A leucine at the start of a helix, just past a short loop, was the landmark of this largely polar site on a group-specific protein from Bacillota. The binder was an antibody Fv.

Target sequence: MTKTPEPNWQPISALSMIANMIDNQLEDTNEQYTQLLEVNQQPCVLDDYTVCRIIQLHTDQLEFIPIYKKQLEKWQIEVHLTLTQQNEITRLQKQVEQWENVSTDILHLASILKEKTIEKILSKSDLELGIHSLQKYYNSKRYY

Starting design: VH: QVQLQESGPGLVKPSETLSLTCTVSGFSISDAQGHWVRQAPGKGLEWLGVIDGGGETVYNTPFTSRLTISVDTSKNQFSLKLSSVTAADTAVYYCARFLRLGLDHWGQGTLVTVSS VL: EIVLTQSPDFQSVTPKEKVTITCRASQSIRKNLHWYQQKPDQSPKLLIKHANILESGIPSRFSGSGSGTDFTLTINSLEAEDAATYYCQQNDSSIYTFGQGTKLEIK

Backbone model:
């Protein structure tokens, strides 16, 4: 069976760096979820490629989130923490859980949006296919 | 051997300040957290607050206006002051150590009675 | 405030039997839960830390399990000296809380 390589566990001196990574990822994830909720009211905006890229991104994030959870737990178990460090780790554990929840919600919403893409809704007319091709080109440049 | 020992007056008058000191040995308080926990007669454990070696504190919400915890790392001691005491503050007071997980060592406790 | 609710409040138990005590948290506390034993006229003693790690010097008949909101302390084959009050305690918040306690008596 496949064995996952051991992560490069970080010393407690990296706490502020890890905190910034977690906080920024949650903020970006929350913003993306808000955007997808708005798009769900207007399902013709996203193409198949964009929806698949969103799914892949959050699938990858959900694979990494357990590593962040374990790093925070290892510091709790192995390090004599100051009160400031201990409180920051507890705060970050809550942030990671929120990040996990929102990423899971994004995957659920993306599965719904996958059935409402421009290709699936507008595939019935030649003009609409032409518009869709232009939007797909434009959207892929924006997200890369 | 890790030891903690509470000391201070066992009788305090209402409205005055309860003052206790925890003397530790077998470890440096600068490398650990000092906690105060109390237990009223026949009741459960009530967490009061904590101080770390750098002097940073957290107090339980009901006590934020009356409680002061301090540390003297040169004497390997940390202390509790609880102002404006009433009969409701009658309890056994424990000091305890937190190092990584749980309160792993406790003092023997000292009974403080608040009585006119 | 994170409230810890223990069950039962009181239990009378025959020696050599298995005893289970539960602790339920009002919100997820991950594995940031610890168990203490307090014998009559003694200080509390740490038994189990981080939900399931046995403290050094504690007999192997004690074990802990759970995460999130539901936690269990188990005593396999109760001994007479286990007559005590048992407390759970969380430090998932910067303000620590204890459960109300579970008193075990031996018949």
């Amino acid at each position: 069976m496949t064995k996952t390589p051991e992560p490069n566990w970080q010393p407690i001196s990296a706490l502020s760096m890890i905190a910034n990574m977690i906080d920024n990822q949650l903020e970006d994830t929350n913003e993306q979820y808000t955007q997808l909720l708005e798009v769900n009211q207007q399902p013709c905006v996203l193409d198949d490629y964009t929806v698949c890229r969103i799914i892949q991104l959050h699938t990858d994030q959900l694979e990494f989130i357990p590593i962040y959870k374990k790093q925070l737990e290892k510091w709790q178990i192995e390090v004599h923490l100051t009160l400031t460090q201990q409180n920051e780790i507890t705060r970050l554990q809550k942030q990671v859980e929120q990040w996990e929840n929102v990423s899971t919600d994004i995957l659920h919403l993306a599965s719904i949006l996958k059935e409402k893409t421009i290709e699936k809704i507008l595939s019935k007319s030649d003009l609409e296919l032409g518009i869709h091709s232009l939007q797909k080109y434009y959207n892929s440049k924006r997200y890369y | 051997q890790v030891q903690l020992q509470e000391s201070g007056p066992g009788l305090v008058k209402p409205s005055e300040t309860l003052s206790l000191t925890c003397t530790v040995s077998g470890f440096s308080i600068s490398d650990a957290q000092g906690h105060w926990v109390r237990q009223a007669p026949g009741k459960g454990l009530e967490w009061l607050g904590v101080i770390d070696g750098g002097g940073e504190t957290v107090y339980n919400t009901p006590f934020t206006s009356r409680l002061t915890i301090s540390v003297d790392t040169s004497k390997n001691q940390f202390s509790l002051k609880l102002s404006s005491v009433t009969a409701a503050d009658t309890a056994v007071y424990y000091c305890a150590r937190f190092l990584r997980l749980g309160l792993d060592h406790w003092g023997q406790g000292t009974l403080v009675t608040v009585s006119s | 405030e994170i409230v810890l609710t223990q069950s039962p409040d009181f239990q009378s138990v025959t020696p050599k039997e298995k005893v289970t005590i539960t602790c339920r948290a009002s919100q997820s506390i991950r594995k940031n839960l610890h168990w203490y034993q307090q014998k009559p006229d003694q200080s509390p003693k740490l038994l189990i830390k981080h939900a399931n790690i046995l403290e050094s010097g504690i007999p192997s008949r004690f074990s802990g399990s759970g995460s999130g909101t539901d936690f269990t302390l188990t005593i396999n084959s109760l001994e007479a000296e286990d007559a005590a009050t048992y407390y759970c305690q969380q430090n998932d918040s910067s303000i620590y809380t204890f459960g109300q306690g579970t008193k075990l008596e031996i018949k």

Every structure and outcome here came from computation, and nothing was measured. Numbering runs sequentially along each chain; binder residues carry the prefix VH or VL, and unprefixed residues belong to the target.

That leucine, L83, lay against VH Q33, VH V50 and VH D52. CDR-H3 covered the stretch from I77 to H80, while VL reached the flanking helices. Each trial modified the parent, meaning the best design so far.

## Trial 1: Across the VL loops

VL N32K, VL I53Y and VL N91H were combined. VL N32 had hydrogen-bonded to Q76, VL N91 had grazed Q86, and VL I53 had lacked a consistent partner. The variant ranked far worse than the parent and could not be placed reliably on the target. The larger side chains may have crowded the interface, but none could be blamed individually.

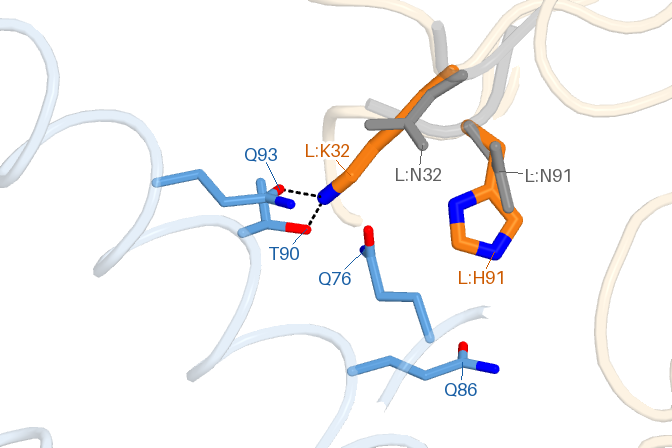
VL N32K and VL N91H near Q76, Q86, T90 and Q93, with old side chains gray, new ones orange and target residues blue. These views use one predicted model apiece and draw its polar contacts as dashes; some don't hold up in repeat predictions, and the text doesn't count them.

## Trial 2: Across the VH loops

VH Q33Y and VH D52M replaced neighbors of L83 that had hydrogen-bonded to Q86 and the L83 backbone, respectively, while VH L101W replaced a contact with I77. Predicted affinity fell sharply. No dependable binding mode emerged, perhaps because bulky groups had displaced closely fitted polar ones.

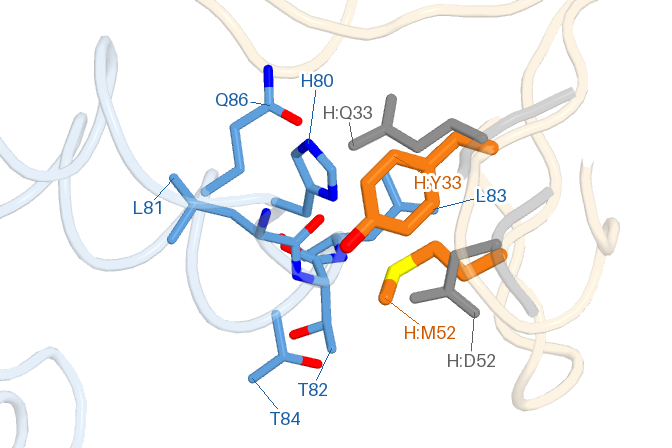
VH Q33Y and VH D52M laid onto the parent's pose, near L81, L83 and Q86.

## Trial 3: Tyrosines and a glycine

The replacements were VH F98Y, VL R30G and VL N32Y. The phenylalanine had rested on Q86, the arginine had touched Q93 and formed a salt bridge with E97, and the asparagine had bonded to Q76. The combination was predicted to destabilize the complex severely.

Yet VH Y98 hydrogen-bonded to Q86, VL Y32 bonded to Q76 and Q93, and VL D92 paired with K94. These gains apparently failed to offset the losses: VL G30 made no lasting contact, VH R100 left V79, and VL H50 left I77.

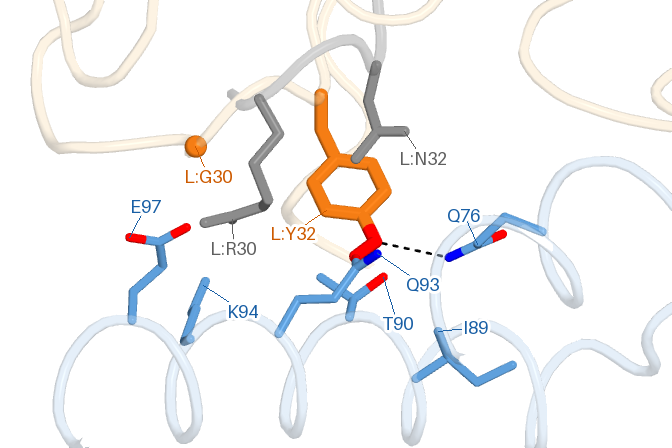
VL N32Y and VL R30G with Q76, Q93, K94 and E97.

## Trial 4: Methionine at VL 30

VL R30M alone removed the arginine that met Q93 and E97. Predicted affinity was essentially unchanged, and the parent was retained. Methionine kept the packing against Q93, while VL H50 lost I77. A new salt bridge from VL D92 to K94 may have compensated for the one lost at E97.

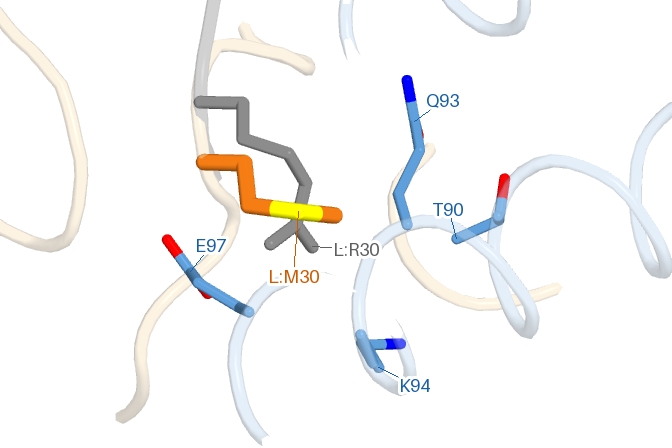
VL R30M beside T90, Q93, K94 and E97.

## Trial 5: Methionine at VH 101

VH L101M exchanged the leucine lying against I77 for an unbranched side chain. The design ranked about level with the parent and was not kept. Methionine still covered I77, suggesting that either aliphatic residue suited this hydrophobic spot, although VH F98 lost contact with Q86.

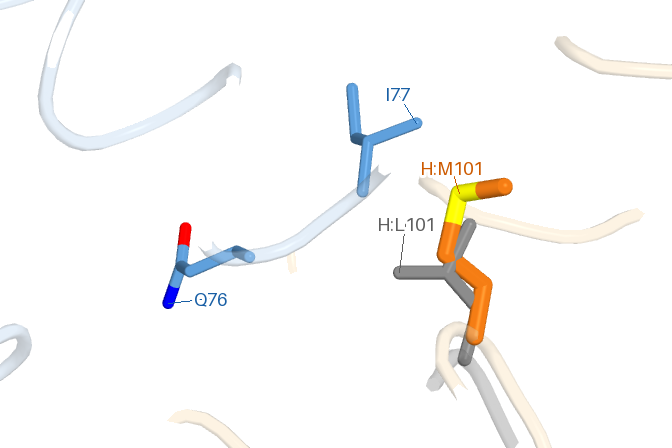
VH L101M beside Q76 and I77.

## Trial 6: Methionine at VH 33

VH Q33M replaced the glutamine that touched L83 and hydrogen-bonded to Q86. This was predicted to weaken binding. Methionine lay against T82 and L83 but formed no hydrogen bond, so the position probably needed a polar group more than extra hydrophobic surface.

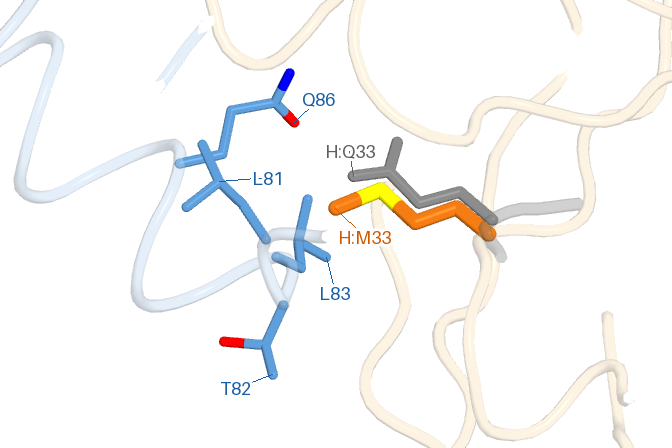
VH Q33M among L81, T82, L83 and Q86.

## Trial 7: Isoleucine at VL 91

VL N91I altered a residue that only brushed Q86. Predicted affinity fell. Isoleucine found no stable partner, and VL N32 lost its bond to Q76. VH R100 left V79 and moved its backbone partner from I77 to E78, while VH L101 gained contact with Q76. The branched side chain may have acted indirectly, by shifting neighboring loops.

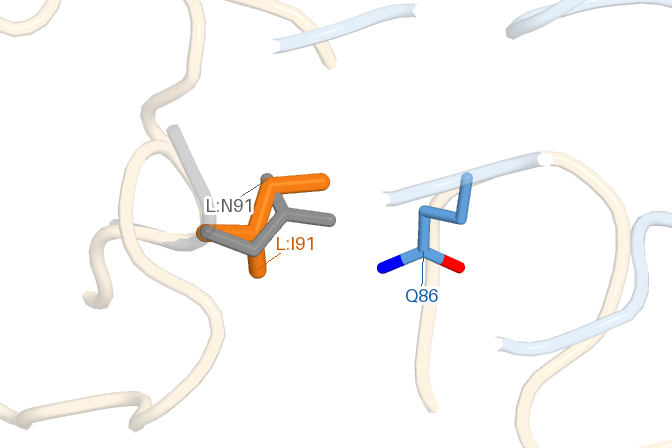
VL N91I near Q86.

## Trial 8: CDR-H1 with CDR-L3

VH Q33N shortened the glutamine at L83 and Q86. It came with VL D92W and VL S94E, where the aspartate had skimmed T90 and K94 and the serine had skimmed N87. The set was predicted to strengthen binding and became the new parent.

VH N33 gave up the glutamine's contacts and hydrogen-bonded to the L81 backbone. VL W92 spread over T90, Q93 and K94, and VL E94 bonded to N87. The backbones of VH D31 and VH L99 gained bonds to H80, while VH F98 lost Q86 and VH R100 lost its I77 bond and H80 packing. A broad indole ring plausibly suited the carbon-rich parts of polar helix residues, but no replacement was tested separately.

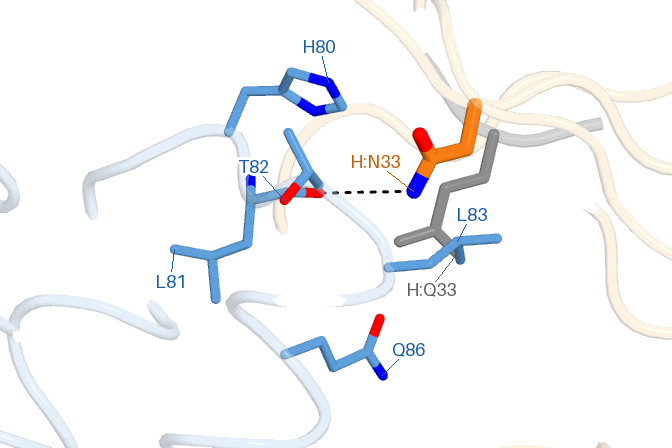
VH Q33N with H80, L81, L83 and Q86.

## Trial 9: VH 101 revisited

VH L101M was applied to the new parent, whose leucine still touched I77. This time predicted affinity rose, and the replacement was carried forward. Methionine maintained the contact, and VH R100 also settled against I77. The flexible side chain may have allowed closer packing in the altered interface, a benefit that depended on its surroundings.

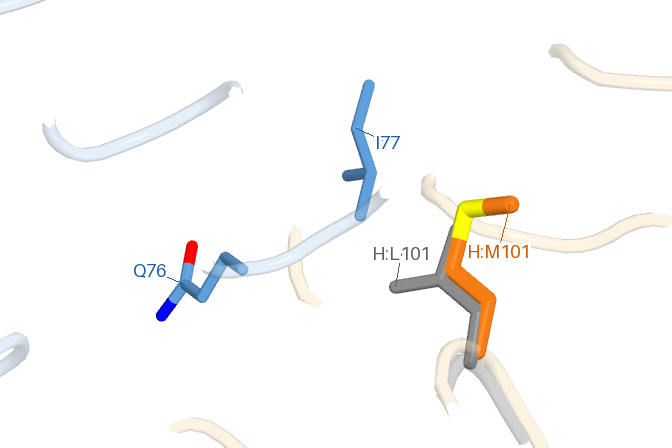
VH L101M with Q76 and I77.

## Trial 10: Methionine at VH 52

VH D52M removed the aspartate that both touched L83 and hydrogen-bonded to its backbone. It was predicted to impair binding greatly, and the Fv had no trustworthy orientation. Methionine is a poor hydrogen-bond acceptor, so a backbone anchor was probably lost. The same loss might have sufficed to explain trial 2.

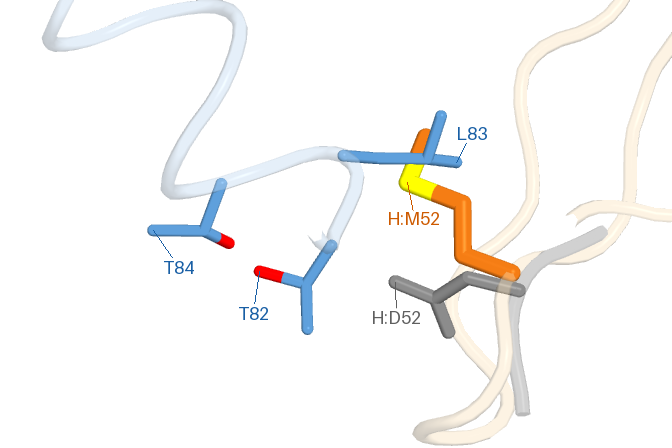
VH D52M overlaid on the parent's pose, beside T82, L83 and T84.

## Trial 11: Tyrosine at VH 50

VH V50Y enlarged the valine that nestled against L83. The variant ranked far worse, and its placement was uncertain. A space suited to valine was likely too tight for an aromatic ring.

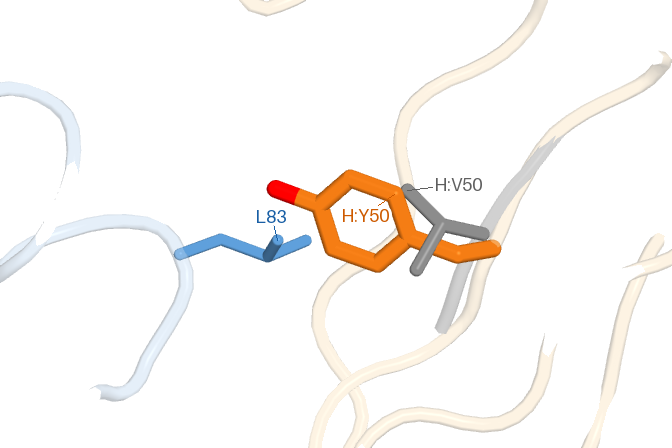
VH V50Y superimposed on the parent's pose, next to L83.

## Trial 12: CDR-H2 with CDR-L1

VH E56G, VH T57S and VL R30L replaced residues that had, respectively, bonded to T84, grazed L83 and paired with E97. Together they were predicted to destabilize the complex. VH G56 and VH S57 only skimmed L83, VL L30 leaned on Q93, and VL N32 gained a bond to Q76. The lost polar interactions or glycine's added flexibility could have been responsible, though removing the arginine had been tolerated in trial 4.

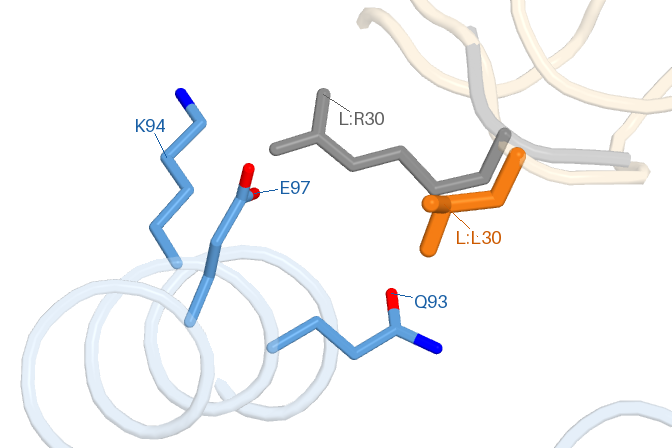
VL R30L near Q93, K94 and E97.

## Trial 13: Along the target loop

VH N33H and VH D52N changed the residues bonded to the backbones of L81 and L83, and VH R100L changed the arginine lying along I77, E78 and V79. Predicted affinity fell steeply, with no credible arrangement of the complex. Backbone hydrogen bonds demand precise geometry, which even polar substitutes may have spoiled, but the arginine's loss could also have mattered.

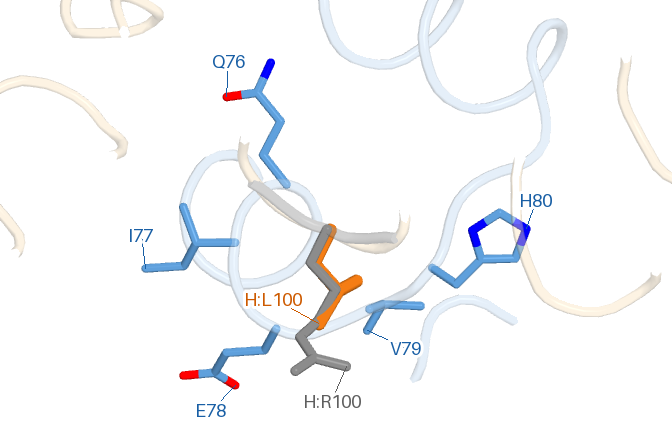
VH R100L laid onto the parent's pose, along Q76 through H80.

## Trial 14: Charges and rings

VH A32D, VH M101H and VL E94Y were made together. The alanine had brushed H80, the methionine had covered I77, and the glutamate had bonded to N87. The design ranked far worse, and its contacts could not be assigned reliably. Possible causes included an awkwardly placed charge, a polar ring against I77 and loss of the N87 bond.

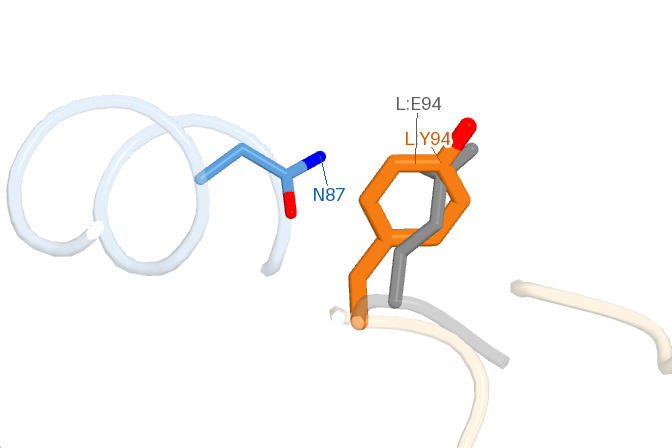
VL E94Y beside N87.

## Trial 15: Phenylalanine at VH 103

VH L103F changed a CDR-H3 residue with no persistent target contact. It was predicted to improve binding and joined the parent. Phenylalanine likewise stayed clear of the target, and the VH L99 backbone lost its bond to H80, so the contacts did not explain the gain. Better internal support for the loop was one possibility.

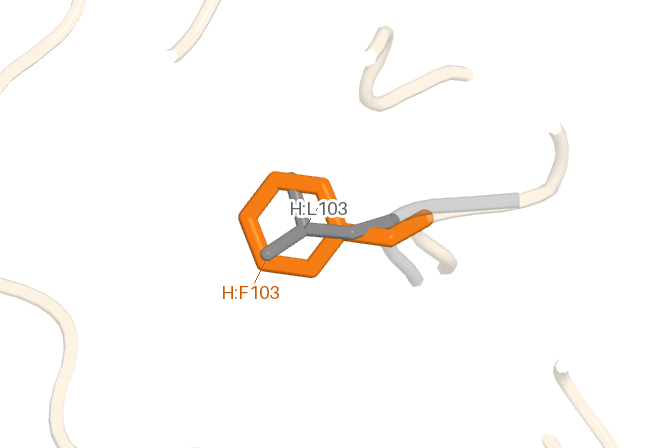
VH L103F, with no target residue close enough to be drawn.

## Trial 16: The second CDRs

VH T57S altered a glancing contact with L83. It accompanied VL H50W and VL I53L, where histidine had rested on E73 and I77 and isoleucine on I77. The combination was predicted to weaken binding drastically, and no convincing complex was obtained. Tryptophan may have been too large to sit against the helix, although its effect was not isolated.

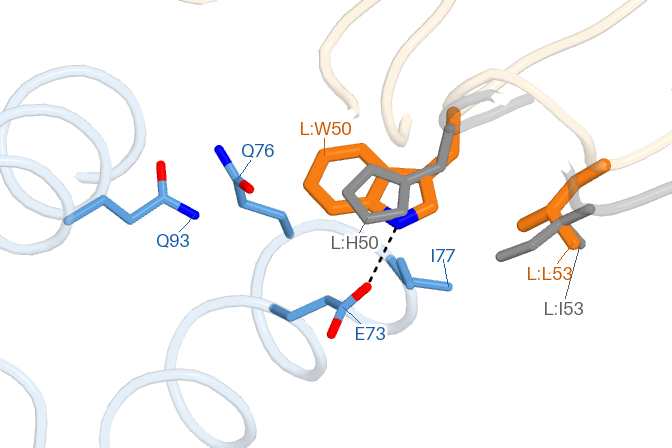
VL H50W and VL I53L near E73, Q76, I77 and Q93.

## The resulting design

The best design came from trial 15. It carried VH Q33N, VH L101M, VH L103F, VL D92W and VL S94E, ranked far better than the start, and had a confidently predicted interface.

Final design: VH: QVQLQESGPGLVKPSETLSLTCTVSGFSISDANGHWVRQAPGKGLEWLGVIDGGGETVYNTPFTSRLTISVDTSKNQFSLKLSSVTAADTAVYYCARFLRMGFDHWGQGTLVTVSS VL: EIVLTQSPDFQSVTPKEKVTITCRASQSIRKNLHWYQQKPDQSPKLLIKHANILESGIPSRFSGSGSGTDFTLTINSLEAEDAATYYCQQNWSEIYTFGQGTKLEIK

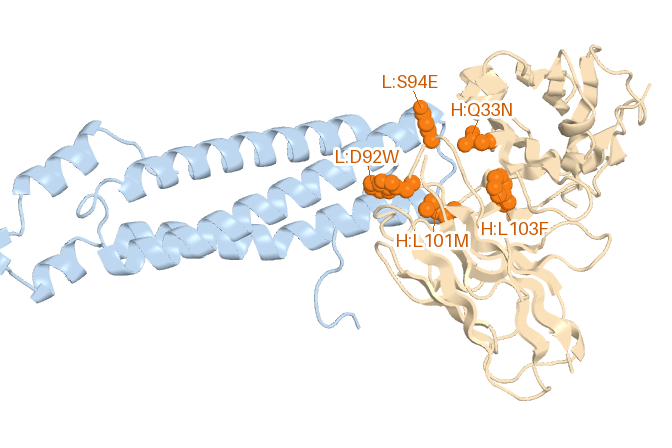
The final complex, with the target pale blue, the binder pale orange and side chains that differ from the start as orange spheres.

Around the target loop, the predictions favored compact side chains: VH V50 against L83, with short polar VH D52 and VH N33 bonding to the L83 and L81 backbones. H80 was held by VH L99 and the VH D31 backbone. At I77 they favored close packing from VH M101, VH R100, VL H50 and VL I53. On the other helix, the preferred combination placed aromatic VL W92 across T90, Q93 and K94, with VL E94 as a hydrogen-bond partner for N87. VL R30 paired with E97, though methionine was tolerated there in the starting design, and phenylalanine was preferred at VH 103, away from the target.

The predictions disfavored methionine at VH 33 or VH 52, tyrosine at VH 50 and isoleucine at VL 91. Above all, they argued against crowding L83 or giving up the hydrogen bond to its backbone.